# A minibinder against thymidylate kinase

The target is thymidylate kinase from a Saprospiraceae bacterium.

Target sequence: MWNNQNLHMQRGKFIVFEGIDGSGKTTLSKMLAQELAQNGPRVHWTCEPTHNVIGKMIRSVLTHQLEMNEQSIAALYLADRMDHIQHPDYGMLHQLNAGDHVISDRYYLSSYAYHVPHVSLDWVVDANSIAANVLRPDVIFFIDIDVQTSMDRIARFRTGVDLFENEERITLVHANYQRAIEKIRHEENIVVIDGRKALDEVYAEVKRVADGVFK

Starting binder: MEEKIKVRIYKLSKDKLNYLIEIETDDEVTLINIYKDDKGEIKVFVYEIDLHTGIVTVYKVDVDIEL

A model of the two together, with the target as the first chain:
Amino acid sequence: MWNNQNLHMQRGKFIVFEGIDGSGKTTLSKMLAQELAQNGPRVHWTCEPTHNVIGKMIRSVLTHQLEMNEQSIAALYLADRMDHIQHPDYGMLHQLNAGDHVISDRYYLSSYAYHVPHVSLDWVVDANSIAANVLRPDVIFFIDIDVQTSMDRIARFRTGVDLFENEERITLVHANYQRAIEKIRHEENIVVIDGRKALDEVYAEVKRVADGVFK
Amino acid sequence: MEEKIKVRIYKLSKDKLNYLIEIETDDEVTLINIYKDDKGEIKVFVYEIDLHTGIVTVYKVDVDIEL
């Protein structure tokens, strides 16, 4: 109570959104960023892979403009992440230390879901410990949907051929998220949100939890 | 400059008028939230995210509805 003055000098809050494609995580993260930006400290919305130098290289790999083996891709994501944390101009840690809030669409939990089994789960968690030890989220919102819901939502924006080509991957990533959460939840503040509801209902639950983080 | 623009429209509520329109370019995302408040008035919020810096800008909106 007598330390209330320290709240004005605290660094900003780091909030991460995770989930499989079609979960609504990206939209929910932008909705939270928009609401927080209306009042109070400055808010940054960001994502991984980033839109900066290393992240652009990753995006070139994902669009088949650059060839790279899967272990190298996993390492490149870690490199992008460390640059994202520590870059002197756009780095999240600099922004948080200035008192700004940062909302990221994906962080290291995504690596634990998407890069397994190309690398082992133990290895990718250990490799990303350098990120976790420097900047751990104040909360990770895992927006949970099942594979069928993911496929149904993705079909609204893509052809059916693309959806069928991704079903096996979505199933694997969904299982990998569950495995990764089980492994790290005792060290991380992970809040599981039922993403199957209408987006305004899902957002209301996200906001209720986020309000607790900002107090 | 010819930029590919992605437009996505989300119905945020089952029962109420509440829409989010997302307009994405390579460098920014513009978000427009249109909803009817509890008094029945149409409200519009517009904001933008710079995809390189992450800076979120909230725009002051002057809504004028013409038929």

Every structure and outcome here comes from computation, and nothing has been measured.

## Strand 5 and the neighbouring loops

After L51N and V56W, the binder likely binds more loosely than the starting design. In the binder, loop residue L51 lies against the target's W45 and H51, while V56, on strand 5, rests on target A37 and shares a backbone hydrogen bond with V43. The variant cannot be placed reliably. Asparagine offers less nonpolar surface and tryptophan may be too bulky, so either could be responsible.

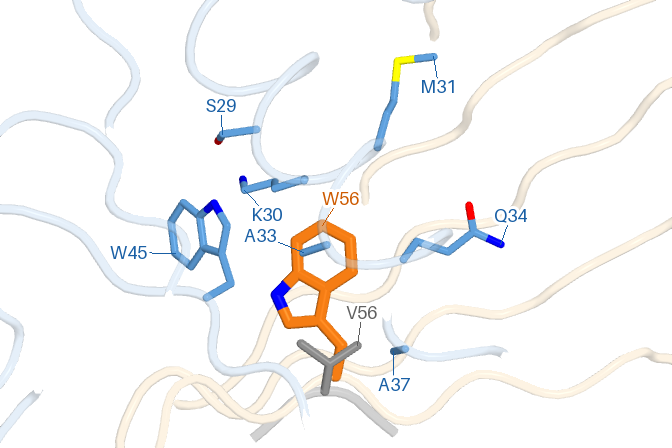
V56W laid onto the earlier pose near target A33, A37 and W45, with the old side chain gray, the new one orange and target residues blue. Here and below, any dashes link polar atoms that lie close in one sampled model; the text goes by what most predictions agree on, which may be fewer bonds.

With H52Q and V56I, predicted affinity stays about the same. Binder Q52 trades histidine's hydrogen bond to the backbone of target H51 for contact with that residue and a backbone bond to N52. Binder I56 spreads over target A33, A37 and V43, but backbone bonds to V43, H44 and D200 disappear. Gains and losses seem to cancel, and the starting design remains the current lead.

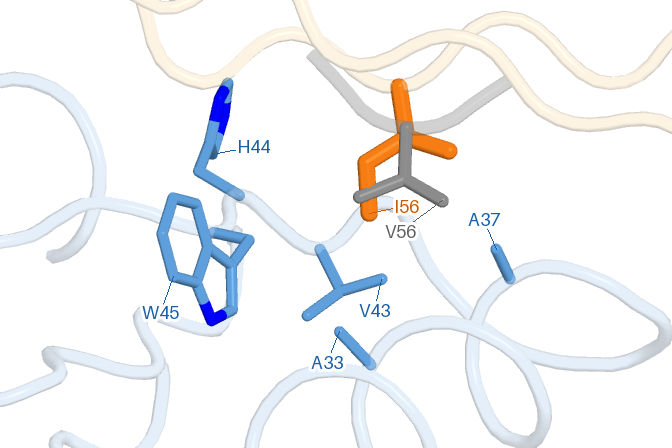
V56I beside target A33, A37 and V43.

Grafting L12Q and I49L onto the current lead greatly loosens its predicted grip. Binder loop residue L12 covers the target's M31 and L199 and bonds to D200 backbone to backbone, while I49, on strand 4, meets target K30 and W45. No dependable arrangement emerges for the variant. Polar glutamine plausibly suits the greasy M31 patch poorly, though the altered branching at 49 could also matter.

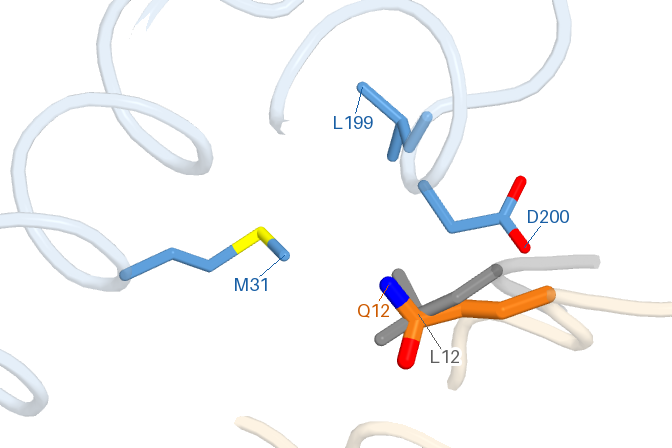
L12Q laid onto the earlier pose near target M31, L199 and D200.

## The sheet facing the target's helix

In the modelled complex, the L20Y and F45L variant binds about as favorably as the current lead. Tyrosine on binder strand 2 keeps leucine's contact with target M31 and also reaches T27. On strand 4, binder F45 only grazes target Q34 and Q38, and leucine grazes just Q38. The added contact brings no evident benefit, and neither edit is kept.

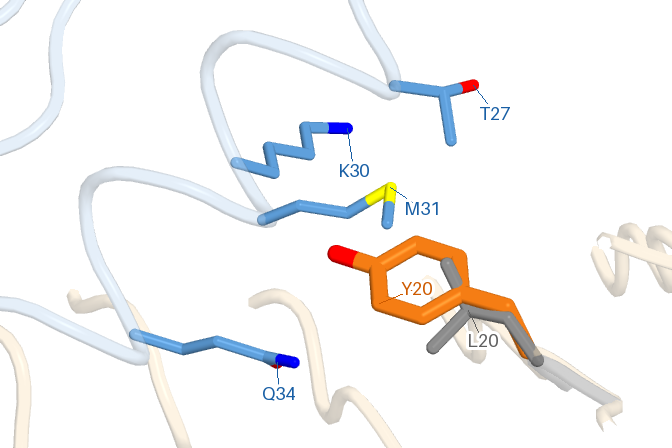
L20Y among target T27, K30, M31 and Q34.

The sequence containing Y47Q and G54V is predicted to bind far more loosely. Binder Y47, on strand 4, lies against target Q34 and hydrogen-bonds to the backbone of K30. Binder G54, on strand 5, pairs its backbone with that of target W45. The variant's position is uncertain: losing a broad ring could hurt, as could adding a branched side chain where the backbones meet.

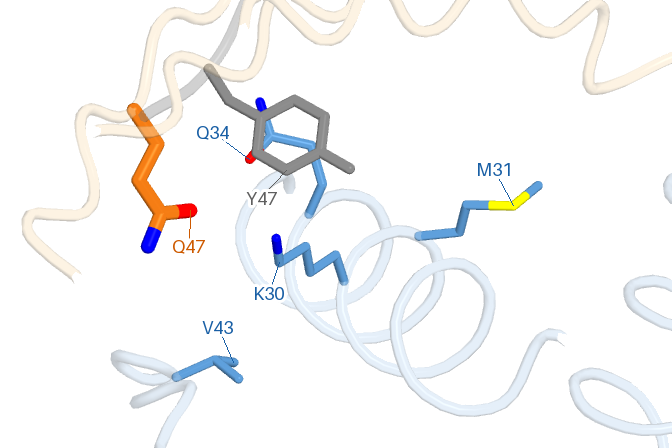
Y47Q near target K30, M31 and Q34.

After L12I and V56S, the binder likely binds much tighter, and this becomes the current lead. The pose shifts. Binder I12 keeps target M31 but lets go of L199 and D200. Binder S56 gives up valine's contacts with target A37 and V43, making backbone hydrogen bonds to R42 and H44 and a bond to the backbone of W45.

Elsewhere, binder Y10 gains a hydrogen bond to target T27, and binder L20 and N33 settle against target Q34, while a few contacts around binder residues 49 to 53 go. A small hydroxyl side chain plausibly suits the exposed edge of the target's strand, but the two edits share the credit.

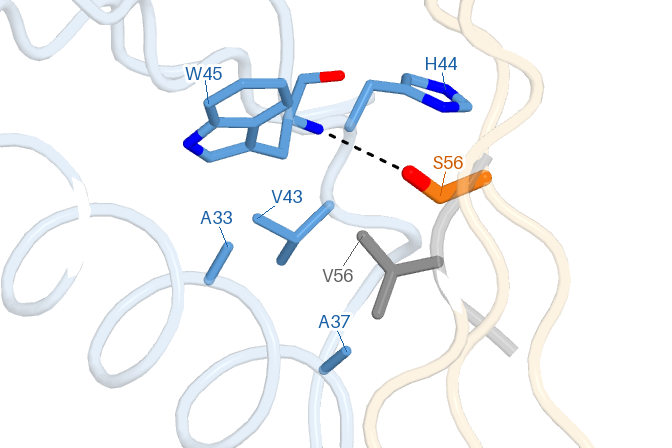
V56S beside target V43, H44 and W45.

Y47F with K60W raises predicted affinity again, and both edits are carried forward. In the shifted pose, binder Y47 sits among target A33, Q34, A37 and V43, hydrogen-bonding to the backbone of V43 and W45. Phenylalanine loses those bonds but keeps the nest and adds contact with W45, suggesting that a plain ring suits this largely nonpolar site. On strand 5, binder K60 has no steady partner, whereas tryptophan lies against target Q38. Either edit could supply the gain.

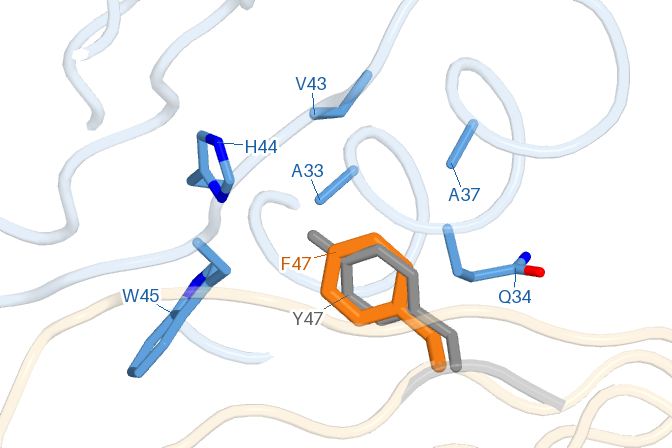
Y47F among target A33, Q34, A37, V43 and W45.

Grafting H52N and S56V onto the current lead sharply weakens its expected grip. Binder H52 hydrogen-bonds with the target's loop at H51 and N52, and binder S56 with target H44 and W45. The variant finds no reliable placement. Valine served in the starting pose, but it cannot supply a hydroxyl, which may matter in the shifted one. The shorter asparagine may also miss the target's loop.

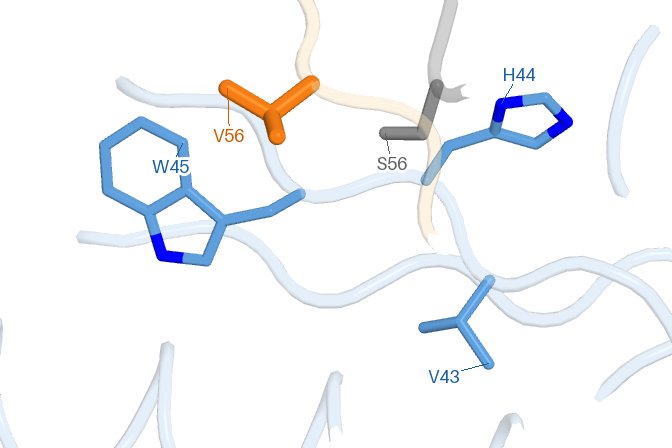
S56V next to target V43, H44 and W45.

## Around the target's K30, Q34 and Q38

In the modelled complex, the Y10H and E22D variant binds less favorably than the current lead. On binder strand 1, histidine keeps tyrosine's contact and hydrogen bond with target T27 but loses L199. On strand 2, aspartate preserves glutamate's salt bridge to target K30, and binder E24 adds another. Among other rearrangements, binder Y35, F47 and T53 lose contacts with target Q38, W45 and Y90, respectively. Extra charge pairing apparently does not make up for the scattered losses.

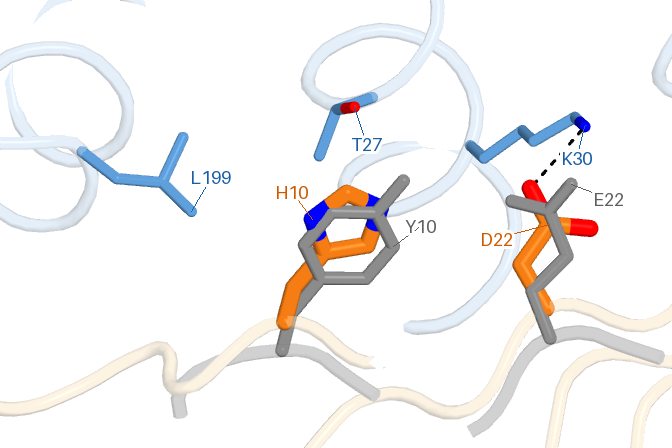
Y10H and E22D near target T27, K30 and L199.

The sequence containing L31V and F47Y is expected to bind far more loosely. Binder L31, on strand 3, lies across target K30 and Q34, and binder F47 fills the nest beside W45. The variant's pose is unresolved. Tyrosine was accommodated at 47 in an earlier lead, so suspicion falls partly on valine's shorter reach, though the restored hydroxyl may cost something too.

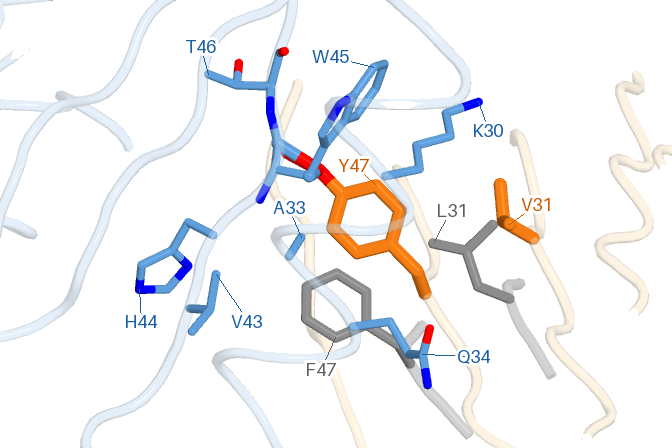
F47Y and L31V near target K30, Q34, V43 and W45.

After L31D and Y35N, the binder likely binds much more loosely. Both edits are on strand 3, and no trustworthy complex results. Aspartate might seem a natural partner for target K30, but leucine probably uses the nonpolar stems of K30 and Q34, which a short carboxylate would cover poorly. Asparagine may also be too short to replace binder Y35's hydrogen bond to target Q38.

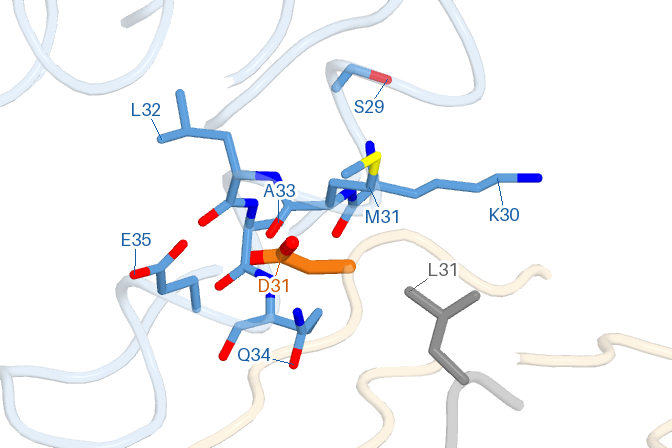
L31D laid onto the earlier pose near target K30 and Q34.

L31Y with G54F lowers predicted affinity sharply, leaving the pose uncertain. Large rings replace both the binder leucine against target K30 and Q34 and the binder glycine whose backbone now bonds to target Q95. Either ring could crowd the interface. Smaller, charged and larger replacements at 31 have all fared badly, which suggests a preference for leucine's shape, although each came with another edit.

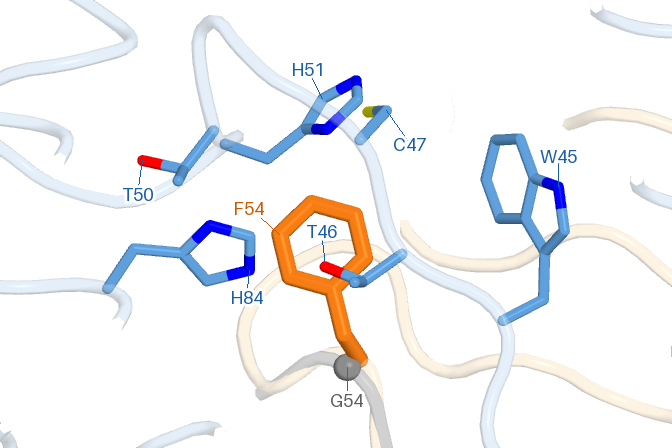
G54F laid onto the earlier pose near target W45, T46 and H51.

## Around the target's W45 and Y90

Grafting F45H and I49E onto the current lead greatly loosens its modelled grip. On binder strand 4, F45 now rests on target A37 and Q38, and I49 on target W45. The variant cannot be positioned with confidence. Both edits put polar groups where nonpolar ones meet the target, and burying glutamate's charge against a tryptophan could be especially costly.

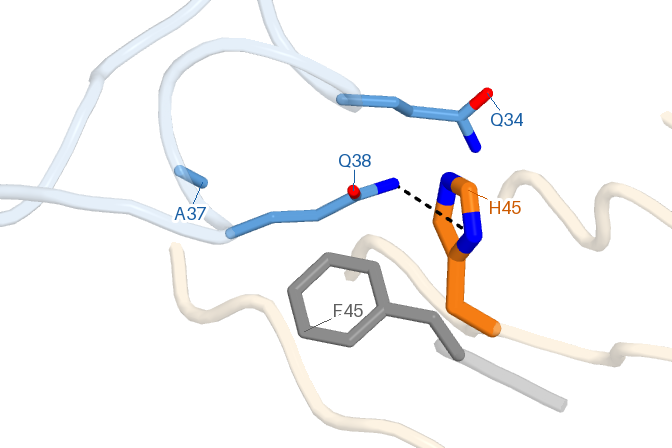
F45H facing target Q34, A37 and Q38.

In the computed comparison, the T53M and G54Y variant binds far less favorably than the current lead. Binder loop residue T53 touches target Y90, and G54 makes its backbone bond to target Q95. With both enlarged, no convincing pose emerges. Valine, phenylalanine and tyrosine at 54 all accompany large losses, hinting at little room for a side chain, though methionine may contribute here.

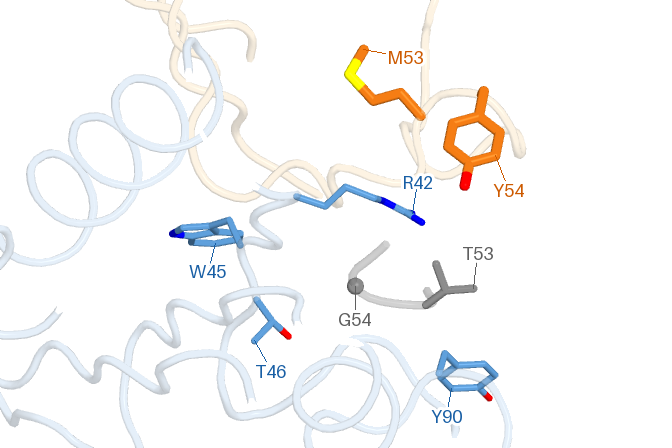
G54Y and T53M laid onto the earlier pose near target W45, T46 and Y90.

The sequence containing V29I and V58N is predicted to bind more tightly and becomes the current lead. On binder strand 3, V29 only brushes target K30, whereas the longer isoleucine reaches target W45. On strand 5, both valine and asparagine at 58 merely skim target A37. Binder Y10 loses its hydrogen bond to target T27. Extra nonpolar cover for W45 is the likelier explanation, though the edits are not tested apart.

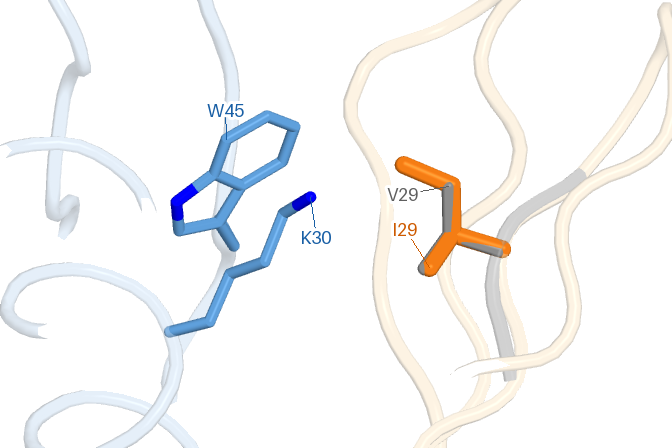
V29I near target K30 and W45.

After I49V and I55Y, the binder likely binds much as before, and the current lead stands. Binder V49 keeps isoleucine's contact with target W45. On strand 5, tyrosine at 55 keeps target Y90 and adds H44 and Q95, while binder G54 regains a backbone bond to Q95. The contacts do not explain why this broader footprint brings no gain.

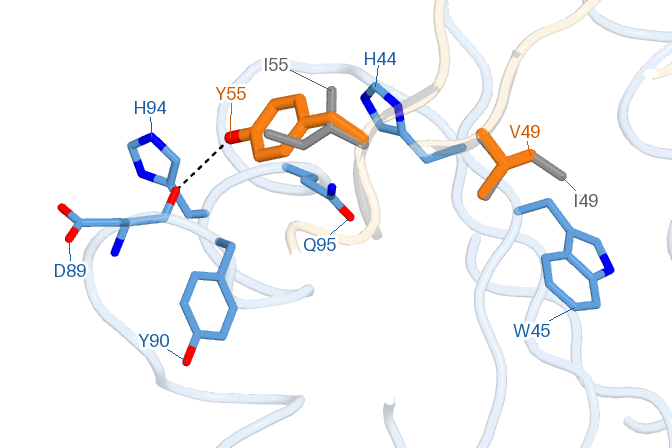
I55Y and I49V near target H44, W45, Y90 and Q95.

## Hydrogen bonds to the target's helix and loop

N33L with H52S lowers predicted affinity. Binder N33, on strand 3, lies against target Q34 and hydrogen-bonds to Q38, but leucine hardly meets either. Serine at binder position 52 loses histidine's bonds to target H51 and N52. Binder L20 also leaves target M31, and binder Y35 loses its bond to Q38. The lost hydrogen bonds plausibly account for the decline, and neither edit is kept.

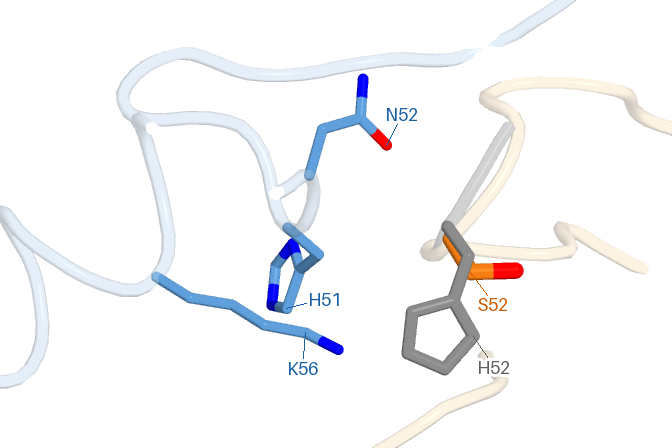
H52S near target H51, N52 and K56.

## The whole interface

The best design carries L12I, V29I, Y47F, V56S, V58N and K60W. It is predicted to bind far better than the starting design, with a confidently modelled interface.

Final binder: MEEKIKVRIYKISKDKLNYLIEIETDDEITLINIYKDDKGEIKVFVFEIDLHTGISTNYWVDVDIEL

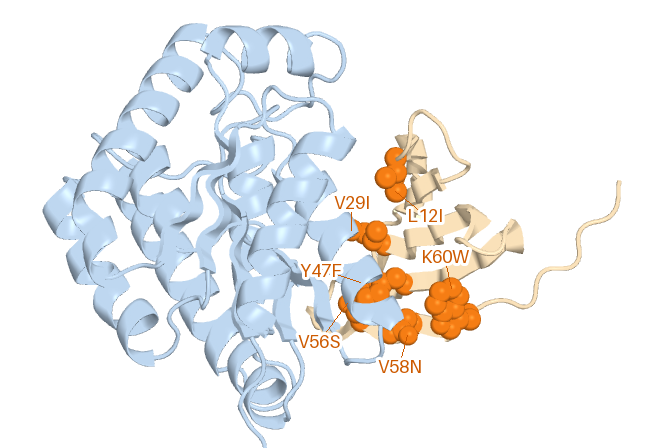
The final complex, with the target pale blue, the binder pale orange and side chains that differ from the start as orange spheres.

Because the edits come in pairs, preferences at single positions remain inferences. The predictions favor a nonpolar core: binder F47 nested among target A33, Q34, A37, V43 and W45, with binder I29 and I49 also covering W45. Along the target's helix, they favor binder L31 across K30 and Q34, binder I12 and L20 on M31, and aromatic rings at binder positions 10, 45 and 60 against target T27, A37 and Q38.

Around that core, the models favor well-placed polar groups: binder S56 at the backbone of target H44 and W45, binder N33 and Y35 at target Q38, binder H52 at the target's H51 loop, and an acid at binder position 22 for target K30. They disfavor replacing binder G54 or L31, putting bulk at 56 or valine there once the pose has shifted, and introducing strongly polar side chains at binder positions 12, 47 and 49.